# Mutating an antibody Fv against a DUF3168 protein

The target is a DUF3168 domain-containing protein from the bacterial order Hyphomicrobiales, and the sequence used here may be just one domain of it.

Target sequence: MPSIETQIWLALKGRVQALVLSPTLPIAWPNETYIPSPTQNYLRVTHVPNVNRRLFIGSTEPHQRIGLLQVDVFAKKNQDASVAAEIAGQVAAWFPTDLRLTYGTVAVRITKAPDVAQAIADDTHWLVPTSVEYECFA

Starting antibody Fv: VH: EVQLVESGGGLVQPGGSLRLSCAASGFTVRYYYMHWVRQAPGKGLEWVAAINAYNGNTYYADSVKGRFTISADTSKNTAYLQMNSLRAEDTAVYYCSRLTPESSENVWGQGTLVTVSS VL: DIQMTQSPSSLSASVGDRVTITCRASQDIDDFLAWYQQKPGKAPKLLIYSADKLRSGVPSRFSGSRSGTDFTLTISSLQPEDFATYYCQQLYNLPWTFGQGTKVEIK

Computed backbone of the complex, before any changes:
Amino acid sequence: MPSIETQIWLALKGRVQALVLSPTLPIAWPNETYIPSPTQNYLRVTHVPNVNRRLFIGSTEPHQRIGLLQVDVFAKKNQDASVAAEIAGQVAAWFPTDLRLTYGTVAVRITKAPDVAQAIADDTHWLVPTSVEYECFA
Amino acid sequence: EVQLVESGGGLVQPGGSLRLSCAASGFTVRYYYMHWVRQAPGKGLEWVAAINAYNGNTYYADSVKGRFTISADTSKNTAYLQMNSLRAEDTAVYYCSRLTPESSENVWGQGTLVTVSS
Amino acid sequence: DIQMTQSPSSLSASVGDRVTITCRASQDIDDFLAWYQQKPGKAPKLLIYSADKLRSGVPSRFSGSRSGTDFTLTISSLQPEDFATYYCQQLYNLPWTFGQGTKVEIK
Repeated sequence: MPSIETQIWLALKGRVQALVLSPTLPIAWPNETYIPSPTQNYLRVTHVPNVNRRLFIGSTEPHQRIGLLQVDVFAKKNQDASVAAEIAGQVAAWFPTDLRLTYGTVAVRITKAPDVAQAIADDTHWLVPTSVEYECFA
Repeated sequence: EVQLVESGGGLVQPGGSLRLSCAASGFTVRYYYMHWVRQAPGKGLEWVAAINAYNGNTYYADSVKGRFTISADTSKNTAYLQMNSLRAEDTAVYYCSRLTPESSENVWGQGTLVTVSS
Repeated sequence: DIQMTQSPSSLSASVGDRVTITCRASQDIDDFLAWYQQKPGKAPKLLIYSADKLRSGVPSRFSGSRSGTDFTLTISSLQPEDFATYYCQQLYNLPWTFGQGTKVEIK
């Protein structure tokens, strides 16, 4: 059985893997090489564990483990602005408030509606950050 | 373990109706796309329909659009395919599946036979 | 709709042969292609996902590859249990269409 930290990541990863878009977008996973094409939309996933809050005095009692799943939408330039916004909206809808994701011994809960941030232009893509906040008691 | 069990197949006359069920266990249907795929005797696989059980969005192959309705009852963890105005070419084994683009864990049921014959 | 053109439609081979089956997509589908094995009276069994990734528990004699819109399933040394029908499926755009199938028969 993997560590608690690994189980949290695997629960979140599995949810991203289950997303259906049409067309399907490639995903840049953490610590995996991905070379984006300027002509291709894609998603970038970053796992940002944040804090573990001790809730009990027993050394083996669960902590509140809080973090962020960042799902950045990279849309190729020179498309209507609604393309990137729609992809980000579908990503946000895939992680509704109170969604519970289980893996092994952990249950990860999405704590609020994901934040879809203002689009940012980079060299080759139009980036829409989408932030998914979660908690897990483990 | 993740399982899909189809039921409701049988013999029906042209123009008739039939409802297929897909009972899921080991996962929550509400959070997945559920699919129906059919295979006519001696023929290849044909994708038929899909539903996003969370928001209710549905998708259909042109060959069945307007005649078939996919639905889900999340309280029973079950997907359905309502088939109306059946034709001889709808004769097939109907598979329920949970398909994801990048998952090694695509899941298929055993299939249920629908025969449309006078 | 994306058409998947699978070839050959059938082939005859002997145990130990190297077998190659191809699918061509009518448009770019990235790596979103699966290969299935199906035996009579059974549901399709996933062999390869994401074009070249072997599903857990599938023998290593199966492999997948991609060149542009051309996808290949290879069986390096055919075994008696490999006589079946094989299908590709694109998972890029709905409807997620299948190839026509390739029946692998005993020579």

The site centres on a target loop running from Leu19 to Ile27. It also includes the helical residues Arg15 to Ala18, Ala93 and Trp94, the loop residues Gln40 and Pro96, and the strand residues Asp98 and Leu99.

All structures and binding outcomes here come from computed models of the complex, not from measurements. Residues are numbered sequentially along each chain. The starting Fv, which the model cannot place reliably on the target, is the first working design.

## Light-chain Y92L

Leucine replaces light-chain Tyr92 in CDR-L3, the third binding loop of that chain. With no reliable complex, the tyrosine's contacts are unknown. The mutant is predicted to bind worse and is dropped. Its placement is also uncertain, so no contacts explain the result.

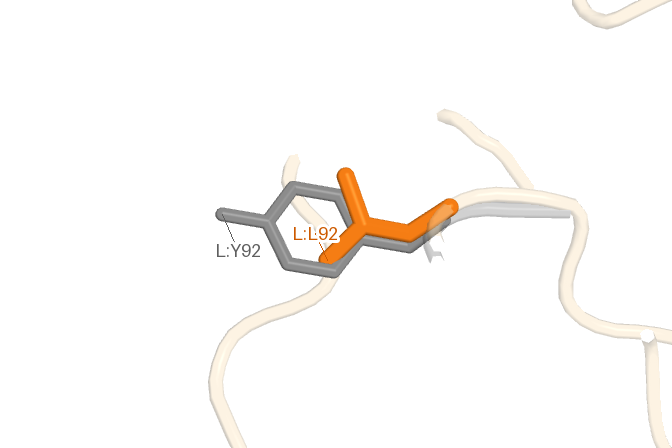
Light-chain Y92L, with the old binder laid onto the new pose, the old side chain gray and the new one orange; target residues, blue in close-ups, are too distant to be drawn here. Throughout, dashed lines are the polar contacts of just the one model drawn; the text goes by what most predictions agree on, which may be fewer bonds.

## Light-chain F32M

In CDR-L1, light-chain Phe32, whose partners are likewise unknown, becomes methionine. The mutation is predicted to be harmful and is not kept. It trades a rigid ring for a flexible chain, but the complex remains too uncertain to show whether that matters.

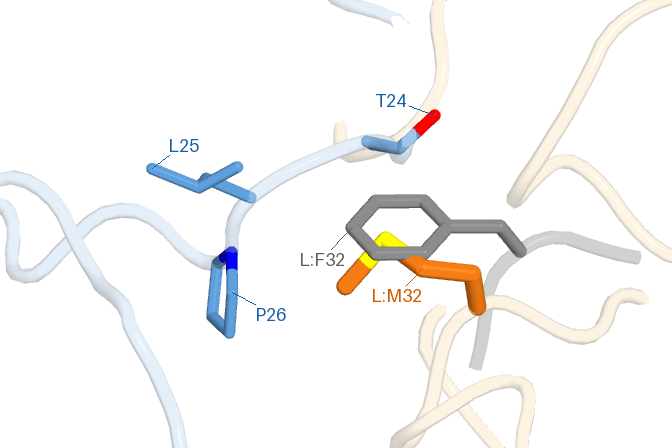
Light-chain F32M with target Thr24, Leu25 and Pro26.

## Light-chain Y92F

This mutation removes only the hydroxyl of light-chain Tyr92, which still has no assignable contacts. By the model, the mutant is less likely to bind, so tyrosine stays. No dependable structure emerges to suggest why.

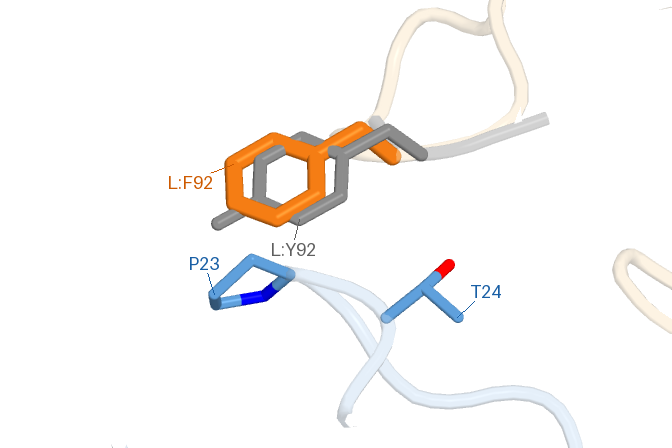
Light-chain Y92F with target Pro23 and Thr24.

## Light-chain N93T

Next along CDR-L3, light-chain Asn93, also without known partners, becomes threonine, another small polar residue. Predicted binding worsens, and the working design is unchanged. The Fv's position remains unresolved, leaving the cause open.

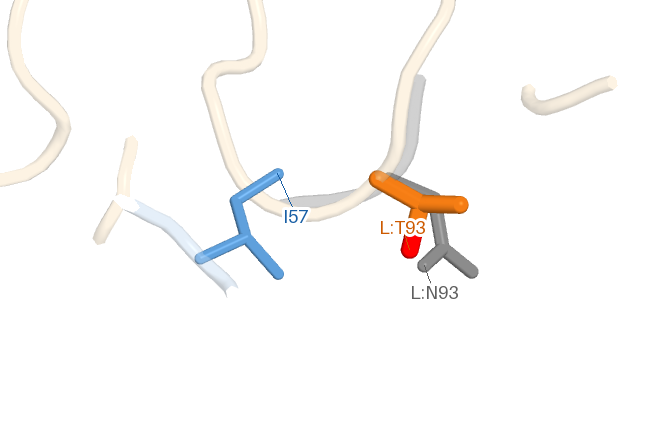
Light-chain N93T with target Ile57, the old binder laid onto the new pose.

## Heavy-chain Y33N

Heavy-chain Tyr33 in CDR-H1, whose contacts are undefined, becomes the smaller, polar asparagine. This is predicted to be harmful, and the mutant is set aside. Again there is no trustworthy interface to interpret.

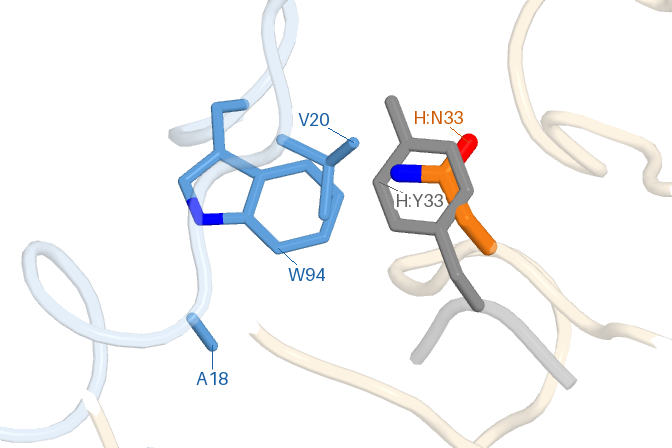
Heavy-chain Y33N with target Ala18, Val20 and Trp94.

## Heavy-chain Y33F

The same heavy-chain Tyr33 now keeps its ring and loses its hydroxyl. The mutant is predicted to bind better and becomes the working design.

The model now places the Fv with confidence, with heavy-chain Phe33 against target Val20 and Trp94. This hydrophobic patch probably prefers a wholly nonpolar partner, since burying a hydroxyl or an amide is costly unless new hydrogen bonds replace those made with water. That would account for both tyrosine and asparagine faring worse than phenylalanine.

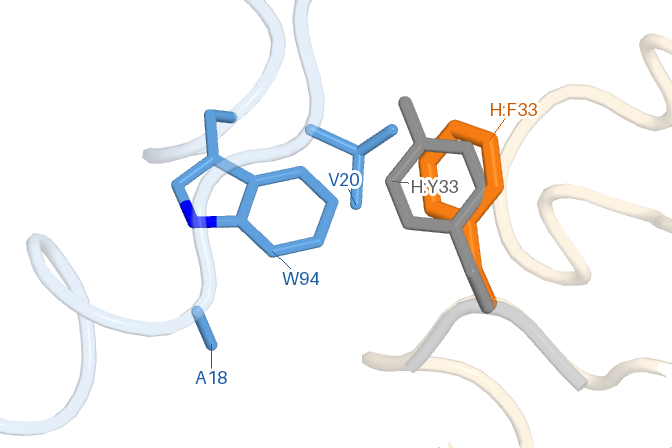
Heavy-chain Y33F with target Ala18, Val20 and Trp94.

## Light-chain F32T

In the working design, light-chain Phe32 lies across target Thr24, Leu25 and Pro26. With threonine in its place, the Fv is far less likely to bind, by the model, and the mutation is rejected. The complex becomes uncertain again, perhaps because a short polar side chain cannot cover the stretch of loop that the ring does.

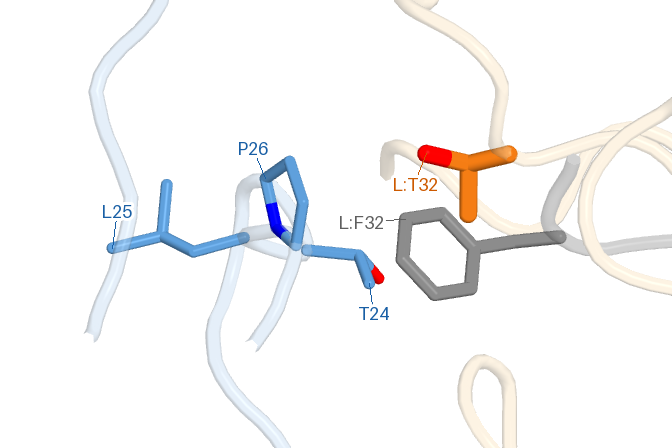
Light-chain F32T with target Thr24, Leu25 and Pro26.

## Light-chain L91D

Aspartate replaces light-chain Leu91 in CDR-L3, whose backbone hydrogen-bonds to target Thr24. The mutation is predicted to be very harmful, so leucine stays.

The mutant has no reliable placement. Aspartate has the same backbone atoms, so the listed bond alone does not explain the loss. A charge in a sheltered position may be costly, or may distort the loop that presents that backbone.

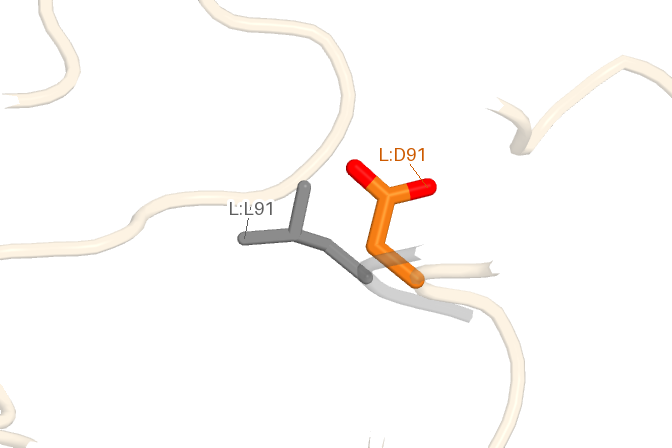
Light-chain L91D, with no target residue close enough to be drawn.

## Light-chain F32V

Valine now replaces light-chain Phe32, the ring resting on target Thr24, Leu25 and Pro26. This mutant is predicted to bind much worse and is discarded. The model again loses its defined complex. Valine is nonpolar, as is the methionine tried on the starting Fv, so the position seems to need the breadth of a ring as well as hydrophobicity.

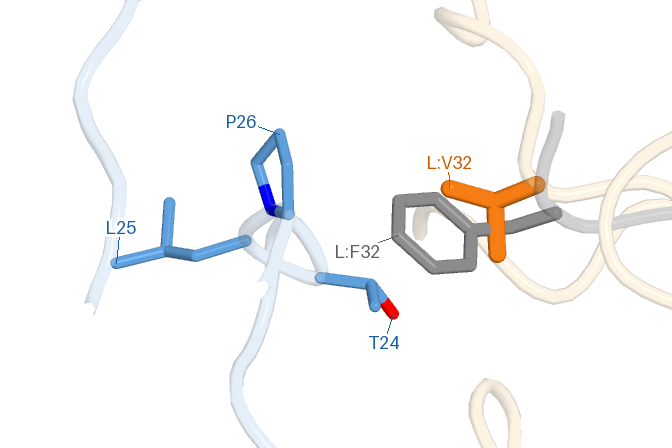
Light-chain F32V with target Thr24, Leu25 and Pro26.

## Light-chain L94E

Light-chain Leu94 in CDR-L3, which hydrogen-bonds through its backbone to target Ser22, becomes glutamate. By the model, binding is far less likely, and the working design stands. No new contacts can be trusted. One possible reason is that a carboxylate here must shed water without finding a compensating partner.

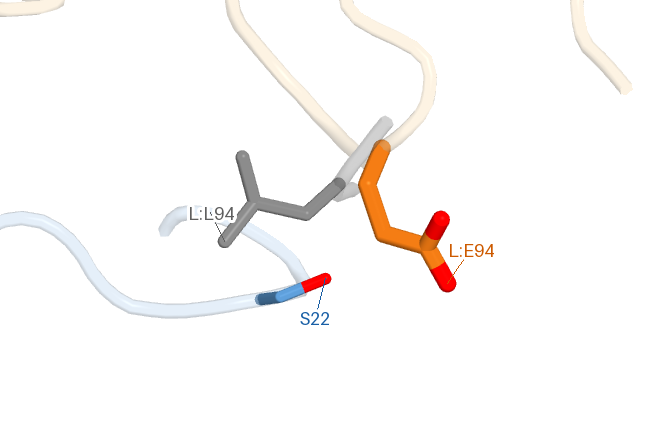
Light-chain L94E with target Ser22.

## Heavy-chain Y54F

In CDR-H2, heavy-chain Tyr54 sits against target Pro96 and is changed to phenylalanine. The mutation is predicted to be harmless, but it brings no clear gain and is not carried forward. Phenylalanine meets the same proline, suggesting that the ring makes the contact and the hydroxyl matters little. Compare heavy-chain position 33: the effect of an identical swap depends on its surroundings.

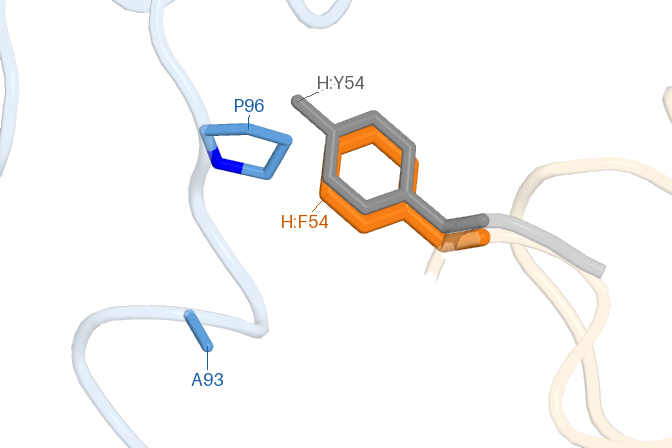
Heavy-chain Y54F with target Ala93 and Pro96.

## Light-chain Y92V

Light-chain Tyr92 leans on target Pro23, while its backbone hydrogen-bonds with target Thr24, including that residue's backbone. Substituting valine is predicted to be very harmful, and tyrosine is retained. The Fv no longer settles convincingly on the target. Losing the ring probably removes the packing against the proline, and valine's branching close to the main chain may also disturb the hydrogen bonds.

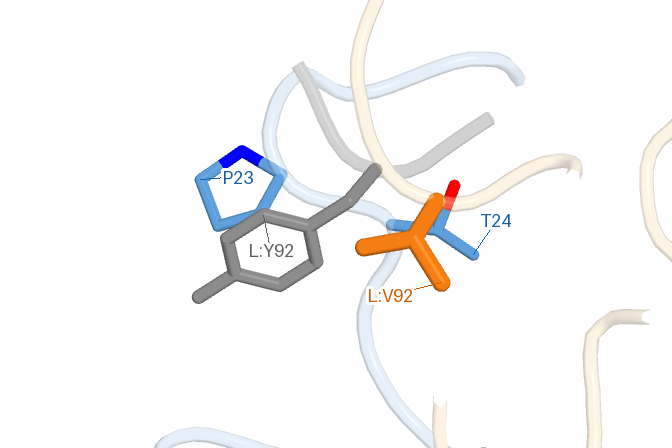
Light-chain Y92V with target Pro23 and Thr24.

## Heavy-chain E102Y

Heavy-chain Glu102 in CDR-H3 only grazes target Gln17, Leu25, Pro26, Ile27 and Trp29. With tyrosine there, the mutant is predicted to bind far better and becomes the working design, carrying heavy-chain Y33F + E102Y.

Heavy-chain Tyr102 nestles among target Gln17, Leu19, Thr24, Leu25 and Ile27, and hydrogen-bonds to the backbone of target Leu25. Contacts also appear elsewhere: heavy-chain Tyr32 meets target Ala18, heavy-chain Thr100 hydrogen-bonds to the backbone of target Gln17, and heavy-chain Ser103 rests against that glutamine. The ring likely fills a largely nonpolar space that suits glutamate poorly, letting the neighbouring heavy-chain residues settle closer.

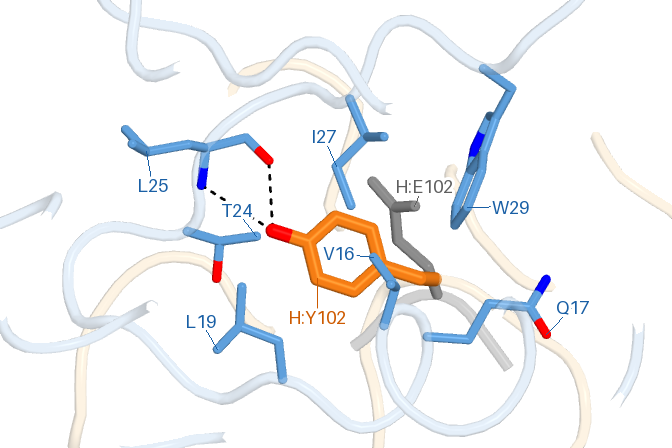
Heavy-chain E102Y with target Val16, Gln17, Leu19, Thr24, Leu25, Ile27 and Trp29.

## Light-chain Y92F with heavy-chain Y33F + E102Y

Phenylalanine again replaces light-chain Tyr92, which now has defined contacts with target Pro23 and Thr24. Predicted binding is about the same, so the working design keeps tyrosine.

Both the proline contact and the backbone hydrogen bonds survive, so the hydroxyl appears dispensable in this complex. The same mutation is predicted to be harmful in the starting Fv, a reminder that a comparison between uncertain structures may not carry over to a defined one.

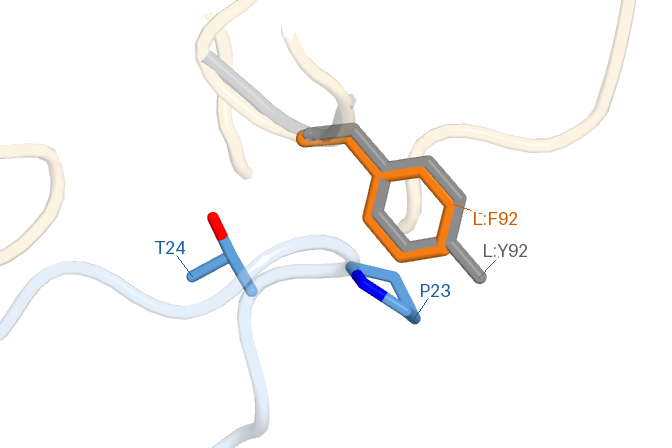
Light-chain Y92F with target Pro23 and Thr24.

## Light-chain L94F

Light-chain Leu94, which now touches target Ser22 as well as hydrogen-bonding to it, becomes phenylalanine. The mutation is predicted to be helpful and joins the working design.

Light-chain Phe94 keeps both interactions with the serine and also reaches target Val20. The larger side chain plausibly extends the hydrophobic patch that heavy-chain Phe33 already covers, which would also fit the poor prediction for glutamate here.

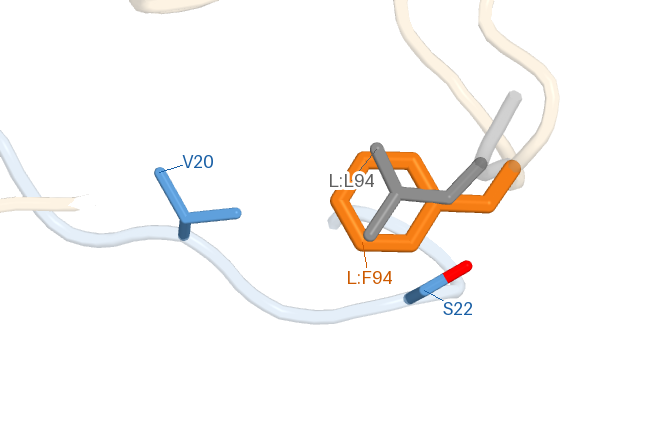
Light-chain L94F with target Val20 and Ser22.

## Heavy-chain Y102F

Heavy-chain Tyr102 contacts target Gln17, Leu19, Thr24, Leu25 and Ile27, with a hydrogen bond to the Leu25 backbone. Changing it to phenylalanine makes the Fv less likely to bind, by the model, so tyrosine stays.

The ring keeps its other partners but loses both the hydrogen bond and the packing with target Leu25. This hydroxyl probably earns its place because the target offers it a polar partner.

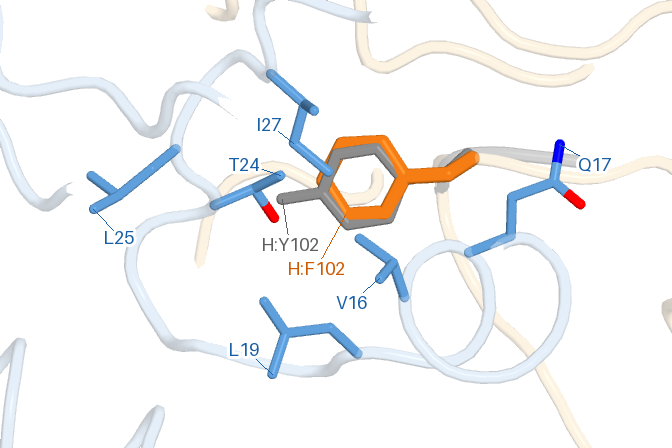
Heavy-chain Y102F with target Val16, Gln17, Leu19, Thr24, Leu25 and Ile27.

## The final design

The best design combines heavy-chain Y33F + E102Y with light-chain L94F. It is predicted to bind far better than the starting Fv, and its interface is modelled with confidence.

Final sequence: VH: EVQLVESGGGLVQPGGSLRLSCAASGFTVRYYFMHWVRQAPGKGLEWVAAINAYNGNTYYADSVKGRFTISADTSKNTAYLQMNSLRAEDTAVYYCSRLTPYSSENVWGQGTLVTVSS VL: DIQMTQSPSSLSASVGDRVTITCRASQDIDDFLAWYQQKPGKAPKLLIYSADKLRSGVPSRFSGSRSGTDFTLTISSLQPEDFATYYCQQLYNFPWTFGQGTKVEIK

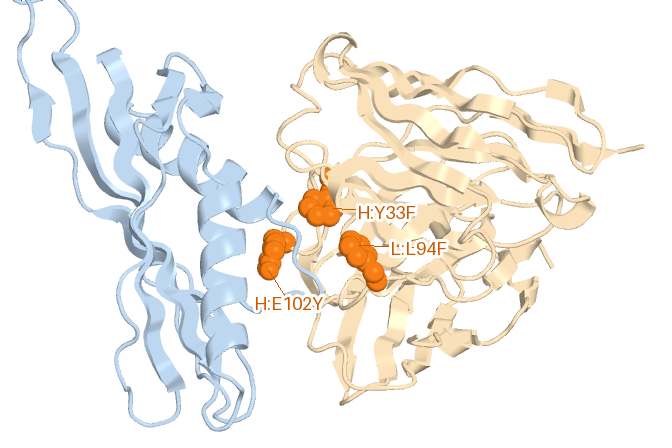
The whole final complex, with the target pale blue, the binder pale orange and the side chains that differ from the start as orange spheres.

## What this target wants from a binder

The predictions favor aromatic rings along the target loop from Leu19 to Ile27. Around target Val20 they favor phenylalanine at heavy-chain 33 and light-chain 94, with light-chain Trp96 touching the same valine. At heavy-chain 102 they favor tyrosine, which combines broad packing with a hydrogen bond to the target backbone.

Target prolines are also met by rings: Pro26 by light-chain Phe32, Pro23 by light-chain Tyr92 and Pro96 by heavy-chain Tyr54. In the defined complex, phenylalanine serves about equally well in place of either tyrosine. The backbone of light-chain residues 91, 92 and 94 hydrogen-bonds to target Thr24 or Ser22, so the shape of CDR-L3 seems worth preserving, along with light-chain Asn93, which also bonds to that serine.

The predictions disfavor acidic residues at light-chain 91 and 94, and smaller, non-aromatic side chains at light-chain 32 and 92 or heavy-chain 33. They favor keeping a ring's hydroxyl where it finds a hydrogen-bond partner, and omitting it against the nonpolar patch of target Val20 and Trp94.